Interviewer: A tryptophan on a strand, beside a helix with both greasy and acidic side chains, marks this site on V.NmeAIP, a type II nicking enzyme from Neisseria meningitidis.

The target sequence is: MTDIFTTSKRSFVMLKIHSKETKPEVLVRKFLFFQGFRYRKNDKRYVGKPDIVLSKYKTVVFIHGCFWYGHSCNKGHIPKSNTDFWLEKITKNCERDIKNETELEKIGFKVIVVWECELKNKAICRERLNRLVREIKDAV

The starting nanobody is: QLQLVESGGGLVQAGGSMRLSCAASGSPDENIDGWHRQAPGKQRELVAAILATAYSGDDSVKGRFTISRDNTKNTVYLQMNSLKVEDTAVYYCARLDLGHTRKLYWGQGTQVTVSS

The two are predicted to dock like this:
Amino acid sequence: MTDIFTTSKRSFVMLKIHSKETKPEVLVRKFLFFQGFRYRKNDKRYVGKPDIVLSKYKTVVFIHGCFWYGHSCNKGHIPKSNTDFWLEKITKNCERDIKNETELEKIGFKVIVVWECELKNKAICRERLNRLVREIKDAV
Amino acid sequence: QLQLVESGGGLVQAGGSMRLSCAASGSPDENIDGWHRQAPGKQRELVAAILATAYSGDDSVKGRFTISRDNTKNTVYLQMNSLKVEDTAVYYCARLDLGHTRKLYWGQGTQVTVSS
């Protein structure tokens, strides 16, 4: 499989998209638009209001913040003060998300989660976005 | 594959104490373990959760219920003290696997009945 960032132009566009000003969901949406994908954003018709809905591929994409959504990269980052408050919130958020993802899968959608930590470093972000394209195009 | 088996429920007098146990099959890596309860006519609610050594308890049971974990036995405990009739519910063990697949597993539940 060809790396979609092998050309100098694609690498330069990725670097411009990955600015500190760019919110994670906007970064992913702009990348997918540049790759020629058509999608709906924040579609309220689907439980969990996915950030991106690609109907052609029966695929939804959620872009999750690592702290609030219980990503393993943050397991040691729960603040020592107010630990009970933060653990309760993270637990409830994760349980709600898993329920929503399961419901979407039951109606035939492939669910992809992109974590905010995967998008901060330029090299990691490039690899993650290459993988995202492959995940979207894989057969359901 | 992962199975959660609760034990220790039953009938207890108000003001009494009870300890629930949840034995898990599989590795305890990178997960939030928790206890939920569902009283008749109510929605299931989180009672307490634990991640590694950090733990949390719901305000309604603050100071009365303590969650703990024994990693060598892959077992989670809920110590319930100063029980009230309002604590009567089915208690469910849950494991939120934060690893690669991020899955939520439930036990079948154990009845706790607090009589006056």

How do they meet?

Designer: Every structure here is predicted, and every effect on binding is a model's judgment of the interface rather than a measurement. Numbering is sequential along each chain, not an antibody scheme. The binder's Ile32, Ala49 and Leu51 gather around target Leu87, and its framework His36 hydrogen-bonds to target Glu95. In CDR3, Arg102 lies against that tryptophan, target Trp115, and forms salt bridges with target Asp97 and Glu101.

Interviewer: What does p.Glu30His do in CDR1?

Designer: It ranks about level, so the parent sequence, meaning the best design so far, stays. Glutamate only grazes target Ser72, whereas histidine rests on target Gly70, His71 and Ser72 and hydrogen-bonds to that loop's backbone. Losses elsewhere, including binder Arg102 against target Trp115, may offset this.

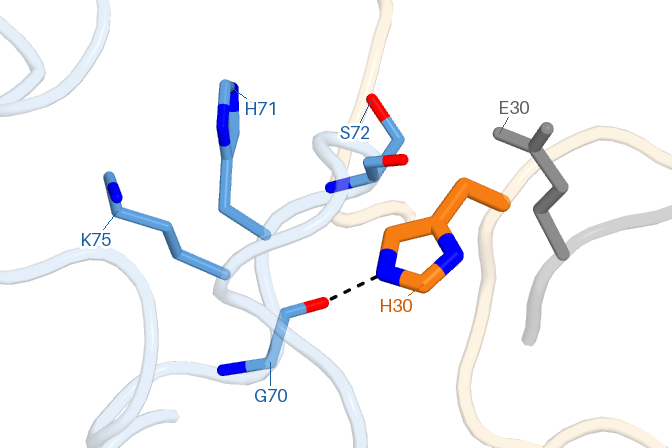
The mutation p.Glu30His, with the old side chain gray, the new one orange, and target Gly70, His71, Ser72 and Lys75 blue. Throughout, dashed lines are the polar contacts of just the one model drawn; the description keeps to bonds found in a majority of the models.

Interviewer: And p.Leu51Tyr/p.Tyr55Phe, in CDR2?

Designer: This variant outperforms in silico and becomes the parent sequence. Tyr51 covers target Ile78 and Leu87 just as leucine does, while the light touch of position 55 moves from target Thr83 to Asp84 and Leu87. An aromatic ring may fill the hydrophobic patch better, but neither mutation is isolated.

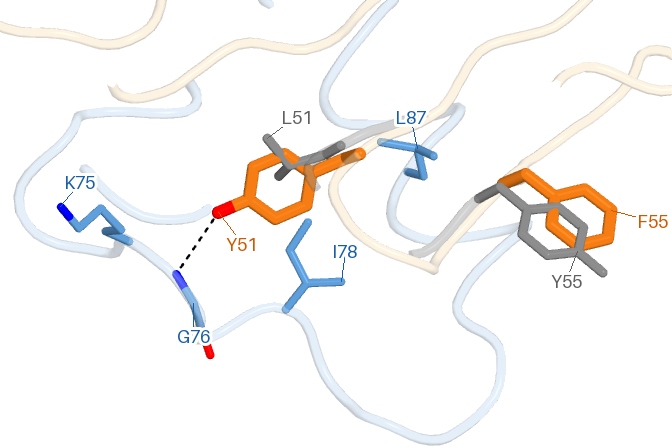
The pair p.Leu51Tyr/p.Tyr55Phe with target Lys75, Gly76, Ile78 and Leu87.

Interviewer: How about p.Phe55Arg/p.Lys103Tyr?

Designer: Computed binding holds steady, and neither is kept. Before and after, binder position 55 merely brushes target Asp84 and Leu87, and position 103 brushes target Ile98. Both seem peripheral.

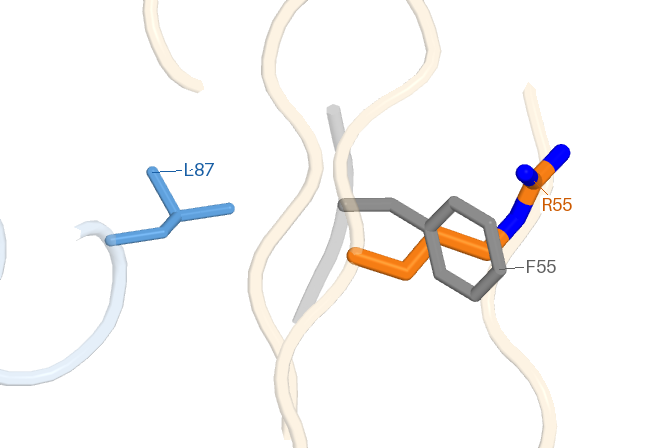
The mutation p.Phe55Arg with target Leu87.

Interviewer: What happens with p.Tyr51Leu/p.Arg102Leu?

Designer: It ranks far lower and is dropped. The parent sequence has Tyr51 on target Ile78 and Leu87, and Arg102 paired with target Asp97 and Glu101, but the variant cannot be placed reliably. Leucine cannot replace arginine's polar bonds, which may matter, though the two effects are not separated.

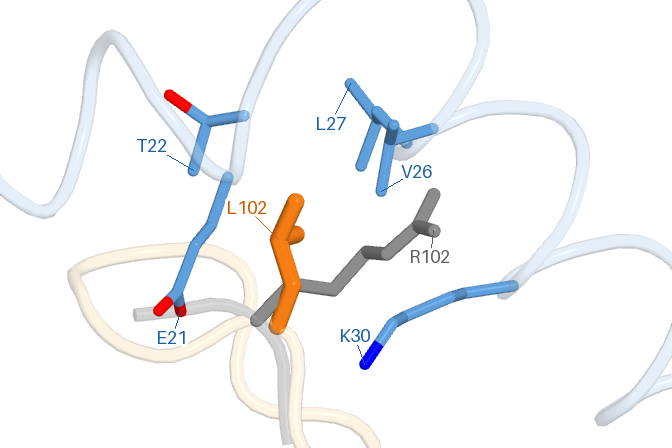
The mutation p.Arg102Leu, with the old binder laid onto the new pose, and target Glu21, Thr22, Val26, Leu27 and Lys30.

Interviewer: What about p.Asp29Glu?

Designer: The calculation is indifferent, so aspartate stays. This CDR1 residue skims target Lys75, and the longer glutamate finds no lasting partner.

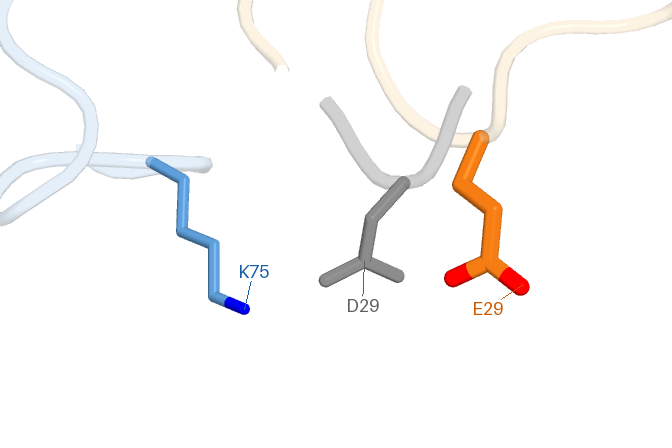
The mutation p.Asp29Glu with target Lys75.

Interviewer: How does p.Glu30Asp/p.Gly57Tyr/p.Thr101Arg/p.Arg102His fare?

Designer: Computed binding goes up, and all four carry forward. Where Thr101 has no steady partner, Arg101 forms salt bridges with target Glu101 and Glu105, hydrogen-bonds to the backbone of target Val111, and lies along Val111 and Val113. That suits a side chain with a charged tip and a greasy stem.

Binder His102 gives up arginine's salt bridges and nestles against target Cys94, Ile98 and Trp115. Binder Asp30 touches target Ser72 as well as Lys75, while position 57 still makes no lasting contact. The CDR3 rearrangement is a plausible cause, but the gain belongs to the whole set.

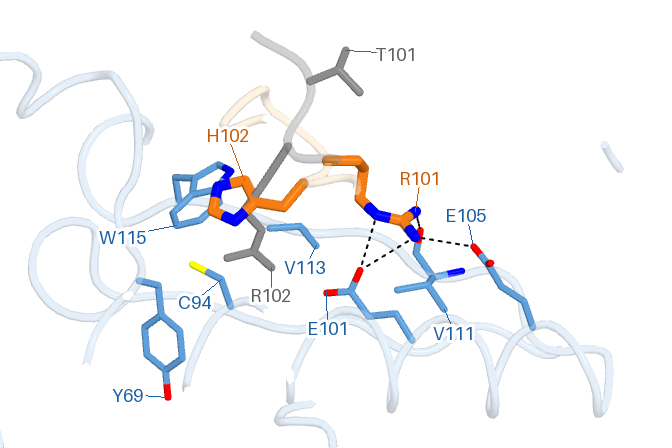
The pair p.Thr101Arg/p.Arg102His with target Cys94, Glu101, Glu105, Val111, Val113 and Trp115.

Interviewer: And p.Leu96Ile, in CDR3?

Designer: It is favored by the calculation and joins the parent sequence. Leucine touches target Cys94, and isoleucine reaches Thr91 too. Branching closer to the backbone probably fits this face of the helix more snugly.

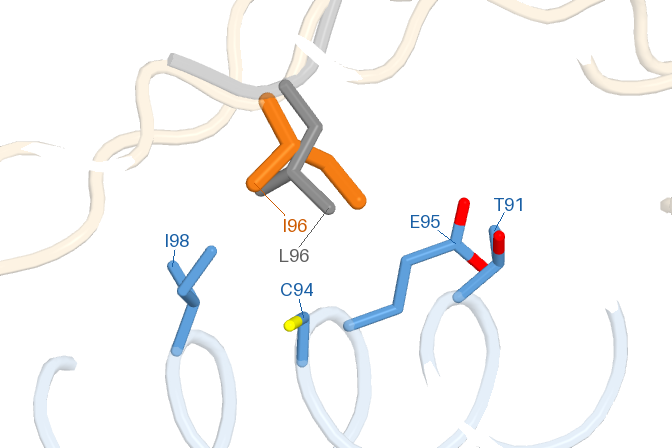
The mutation p.Leu96Ile with target Thr91, Cys94, Glu95 and Ile98.

Interviewer: What comes of p.Tyr51Val/p.Arg101Ile?

Designer: It underperforms badly in silico and is discarded. No trustworthy pose emerges. Valine offers less surface for target Ile78 and Leu87, and isoleucine cannot pair with target Glu101 and Glu105, so either mutation could be responsible.

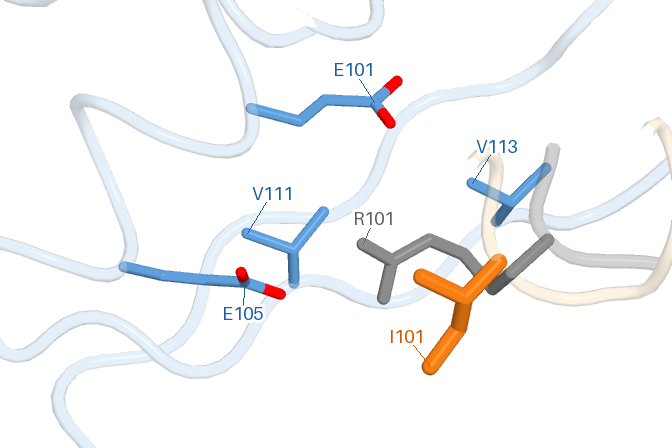
The mutation p.Arg101Ile with target Glu101, Glu105, Val111 and Val113.

Interviewer: And p.Ala54His/p.His102Ile?

Designer: Computed binding goes down sharply, so the parent sequence stands. In it, His102 now hydrogen-bonds to the backbone of target Tyr69 and Gly70. Isoleucine still meets target Cys94 and Trp115 but cannot make those bonds. In CDR2, His54 adds target Ile78 to alanine's contact with Thr83, while binder Ser56 and Tyr57 lose hydrogen bonds to target Asp84. The cost could lie in either loop.

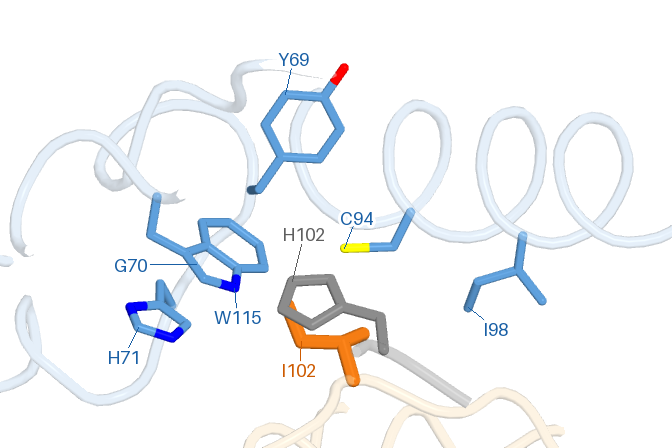
The mutation p.His102Ile with target Tyr69, Gly70, His71, Cys94, Ile98 and Trp115.

Interviewer: What does p.Asp29Tyr/p.Lys103Val do?

Designer: It is expected to hurt and is left behind. Tyr29 loses a faint contact with target Lys75, and Val103 grazes target Ile98 as lysine does, which explains little. The effect may be indirect, since binder Ile96 leaves target Thr91 and binder His102 loses its bond to target Gly70.

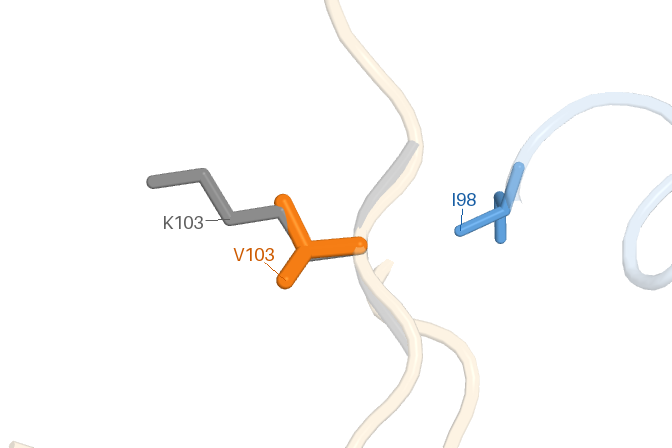
The mutation p.Lys103Val with target Ile98.

Interviewer: How about p.Ala49Glu, in CDR2?

Designer: The ranking hardly moves, and alanine remains. Glutamate keeps the contact with target Leu87 and adds a hydrogen bond to Thr91. However, binder Ile32 and Leu46 come off that threonine, and binder His36 loses its bond to target Glu95, so it looks like an even trade.

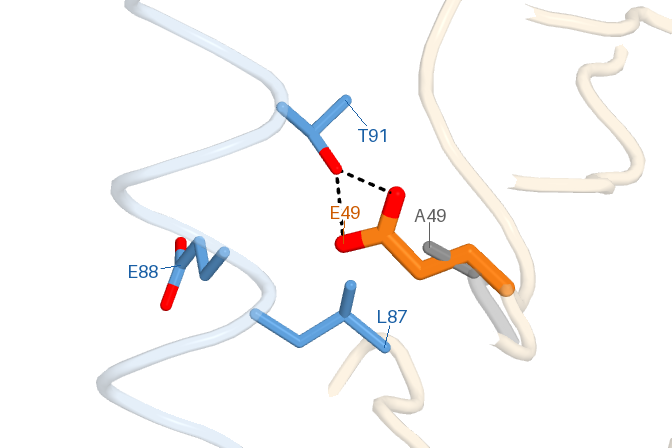
The mutation p.Ala49Glu with target Leu87, Glu88 and Thr91.

Interviewer: What about p.Ser56Arg/p.His100Phe/p.His102Val/p.Leu104Trp?

Designer: That variant is strongly disfavored by the calculation and is not kept. The pose shifts, with binder position 56 exchanging hydrogen bonds to target Asp84 for a salt bridge to Glu95. Phe100 and Val102 lack the histidines' bonds to target Val113, Trp115, Tyr69 and Gly70, while Trp104 adds target Thr91 to its Ile98 contact. The new contacts apparently cannot replace the old network, though no single mutation can be blamed.

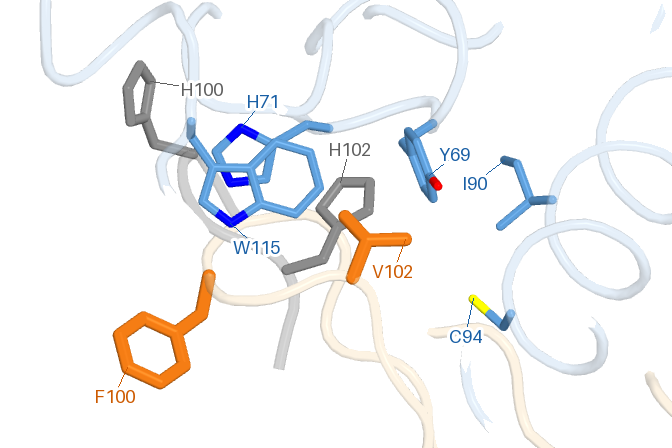
The pair p.His100Phe/p.His102Val, with the old binder laid onto the new pose, and target Tyr69, His71, Ile90, Cys94 and Trp115.

Interviewer: And p.Ala52Phe/p.Phe55Ile/p.Arg101Ile/p.Leu104Met?

Designer: It probably ranks lower, and the parent sequence is retained. Phe52 gains target Lys75 and Gly76, Met104 adds target Glu95, and Ile55 stays marginal. Binder Ile101 keeps target Val113 but forfeits arginine's salt bridges and backbone bond, which may be part of the cost.

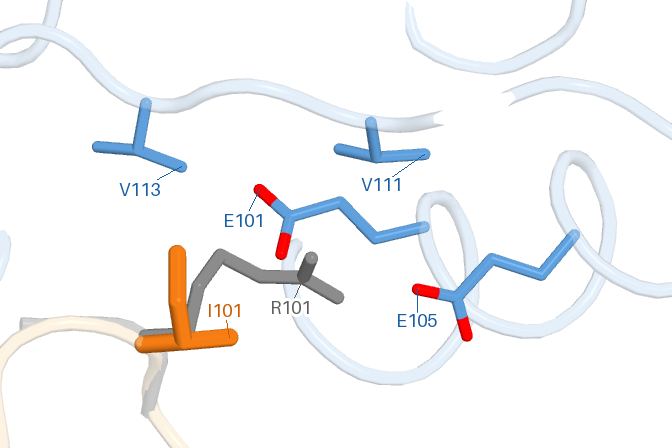
The mutation p.Arg101Ile with target Glu101, Glu105, Val111 and Val113.

Interviewer: How does p.Ile96His/p.Arg101Leu fare?

Designer: It is expected to hurt a great deal and is set aside. The model cannot settle on a pose. Histidine puts a polar ring where isoleucine fits against target Thr91 and Cys94, and leucine removes the charge facing target Glu101 and Glu105. Both are plausible causes.

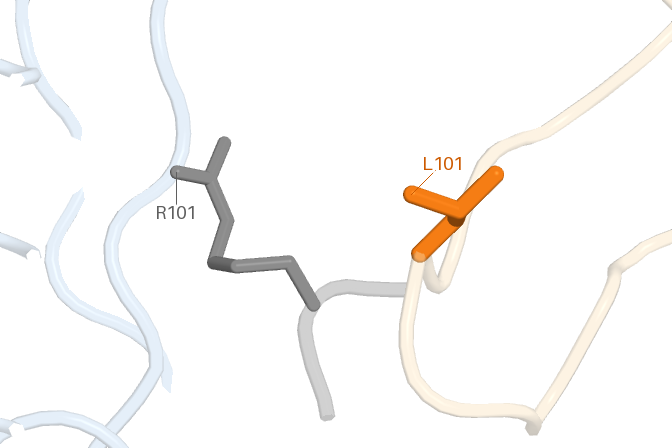
The mutation p.Arg101Leu, with the old binder laid onto the new pose and no target residue near enough to draw.

Interviewer: What happens with p.Asp30His?

Designer: Computed binding is essentially unchanged, so aspartate stays. Histidine holds on to target Lys75 and lets go of Ser72, while binder Tyr51 picks up a hydrogen bond to the backbone of target Gly76.

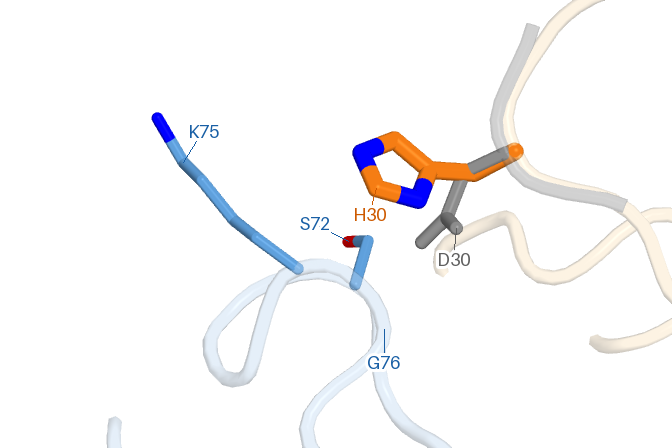
The mutation p.Asp30His with target Ser72, Lys75 and Gly76.

Interviewer: And the combination p.Asp30His/p.Leu104Gln?

Designer: It roughly ties with the parent sequence and is not adopted. Here His30 keeps both target Ser72 and Lys75. Gln104 retains leucine's contact with target Ile98 and adds a hydrogen bond to Glu95, perhaps balanced by binder Ser56 losing its bonds to target Asp84.

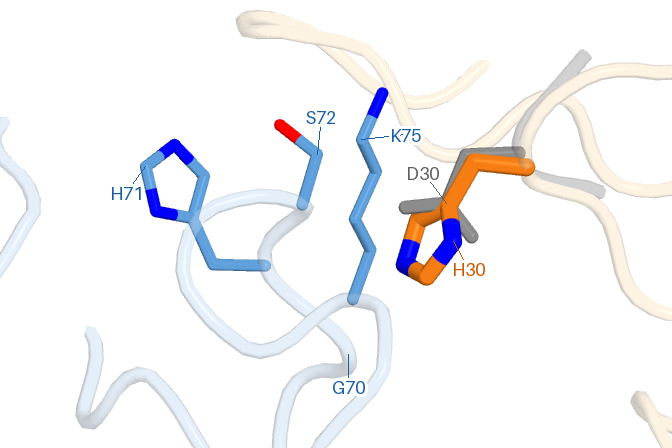
The mutation p.Asp30His with target Gly70, His71, Ser72 and Lys75.

Interviewer: What does p.His100Ile do?

Designer: It comes out neutral in silico, and histidine is retained. Isoleucine loses the hydrogen bonds to target Val113 and Trp115 and only brushes the tryptophan, which suggests those bonds are dispensable.

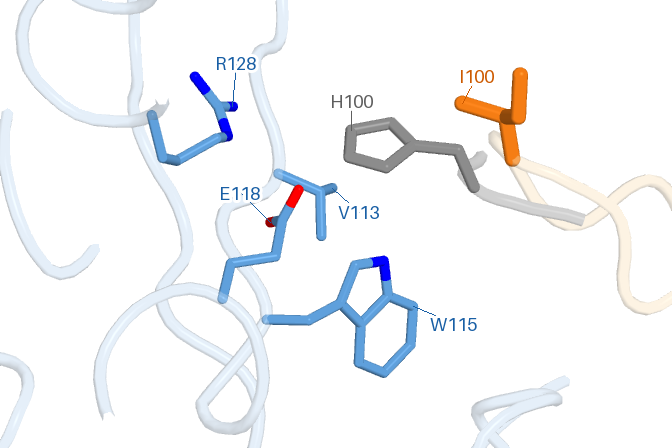
The mutation p.His100Ile with target Val113, Trp115, Glu118 and Arg128.

Interviewer: How about p.Ile32Leu/p.Tyr51Leu/p.Ile96His/p.His100Tyr?

Designer: This variant ranks much lower and is dropped. With no dependable pose, its contacts cannot be read. Binder Ile32, Tyr51 and Ile96 normally cover target Ile78, Leu87, Thr91 and Cys94 between them, so changing all three may spoil the fit. The larger ring at binder position 100 could also contribute.

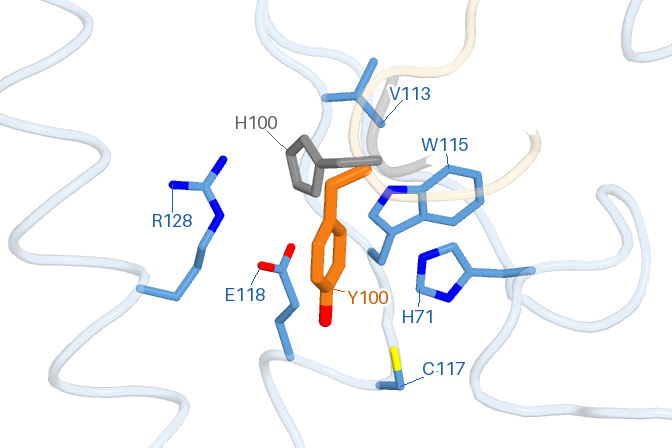
The mutation p.His100Tyr with target His71, Val113, Trp115, Cys117, Glu118 and Arg128.

Interviewer: And p.His100Trp?

Designer: The calculation disfavors it, so histidine stays. Tryptophan spreads over target His71, Trp115 and Glu118 but loses the bond to Val113. Meanwhile binder Arg101 loses its bond to target Val111, and binder His102 its bond to target Gly70 and contact with Cys94. Since isoleucine is tolerated here, the likely problem is bulk that unsettles the neighbors.

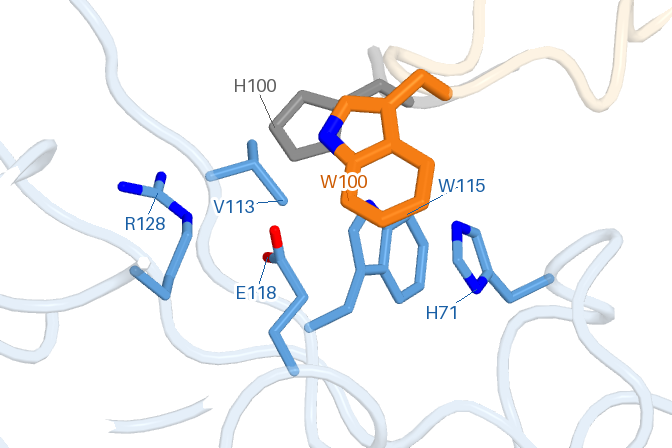
The mutation p.His100Trp with target His71, Val113, Trp115, Glu118 and Arg128.

Interviewer: Which design ranks highest overall?

Designer: The one carrying p.Glu30Asp/p.Leu51Tyr/p.Tyr55Phe/p.Gly57Tyr/p.Leu96Ile/p.Thr101Arg/p.Arg102His. It far outperforms the starting nanobody in silico, and its interface is predicted with confidence.

Its sequence is: QLQLVESGGGLVQAGGSMRLSCAASGSPDDNIDGWHRQAPGKQRELVAAIYATAFSYDDSVKGRFTISRDNTKNTVYLQMNSLKVEDTAVYYCARIDLGHRHKLYWGQGTQVTVSS

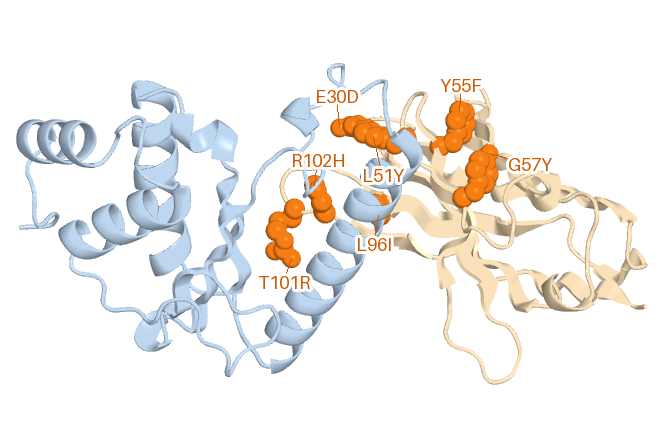
The whole final complex, with the target pale blue, the binder pale orange, and side chains that differ from the start as orange spheres.

Interviewer: So what does this target want from a binder?

Designer: The predictions favor close hydrophobic packing flanked by polar anchors. Binder Ile96 on target Thr91 and Cys94 is the only gain traced to a single mutation. The others come in groups, which point to an aromatic residue at binder position 51 over target Ile78 and Leu87, arginine at 101 facing target Glu101 and Glu105, and histidine at 102, able to lie on target Trp115 while bonding to the nearby loop. Binder Ile32, His36 and Ser56 add contacts with target Leu87, Glu95 and Asp84, respectively.

Binder positions 30, 49, 55 and 104 tolerate some variation, but extra contacts alone do not raise computed binding. The predictions argue against tryptophan at binder position 100. They also disfavor variants with histidine at 96 or purely aliphatic side chains at 101 or 102, although those mutations appear only in combination with others.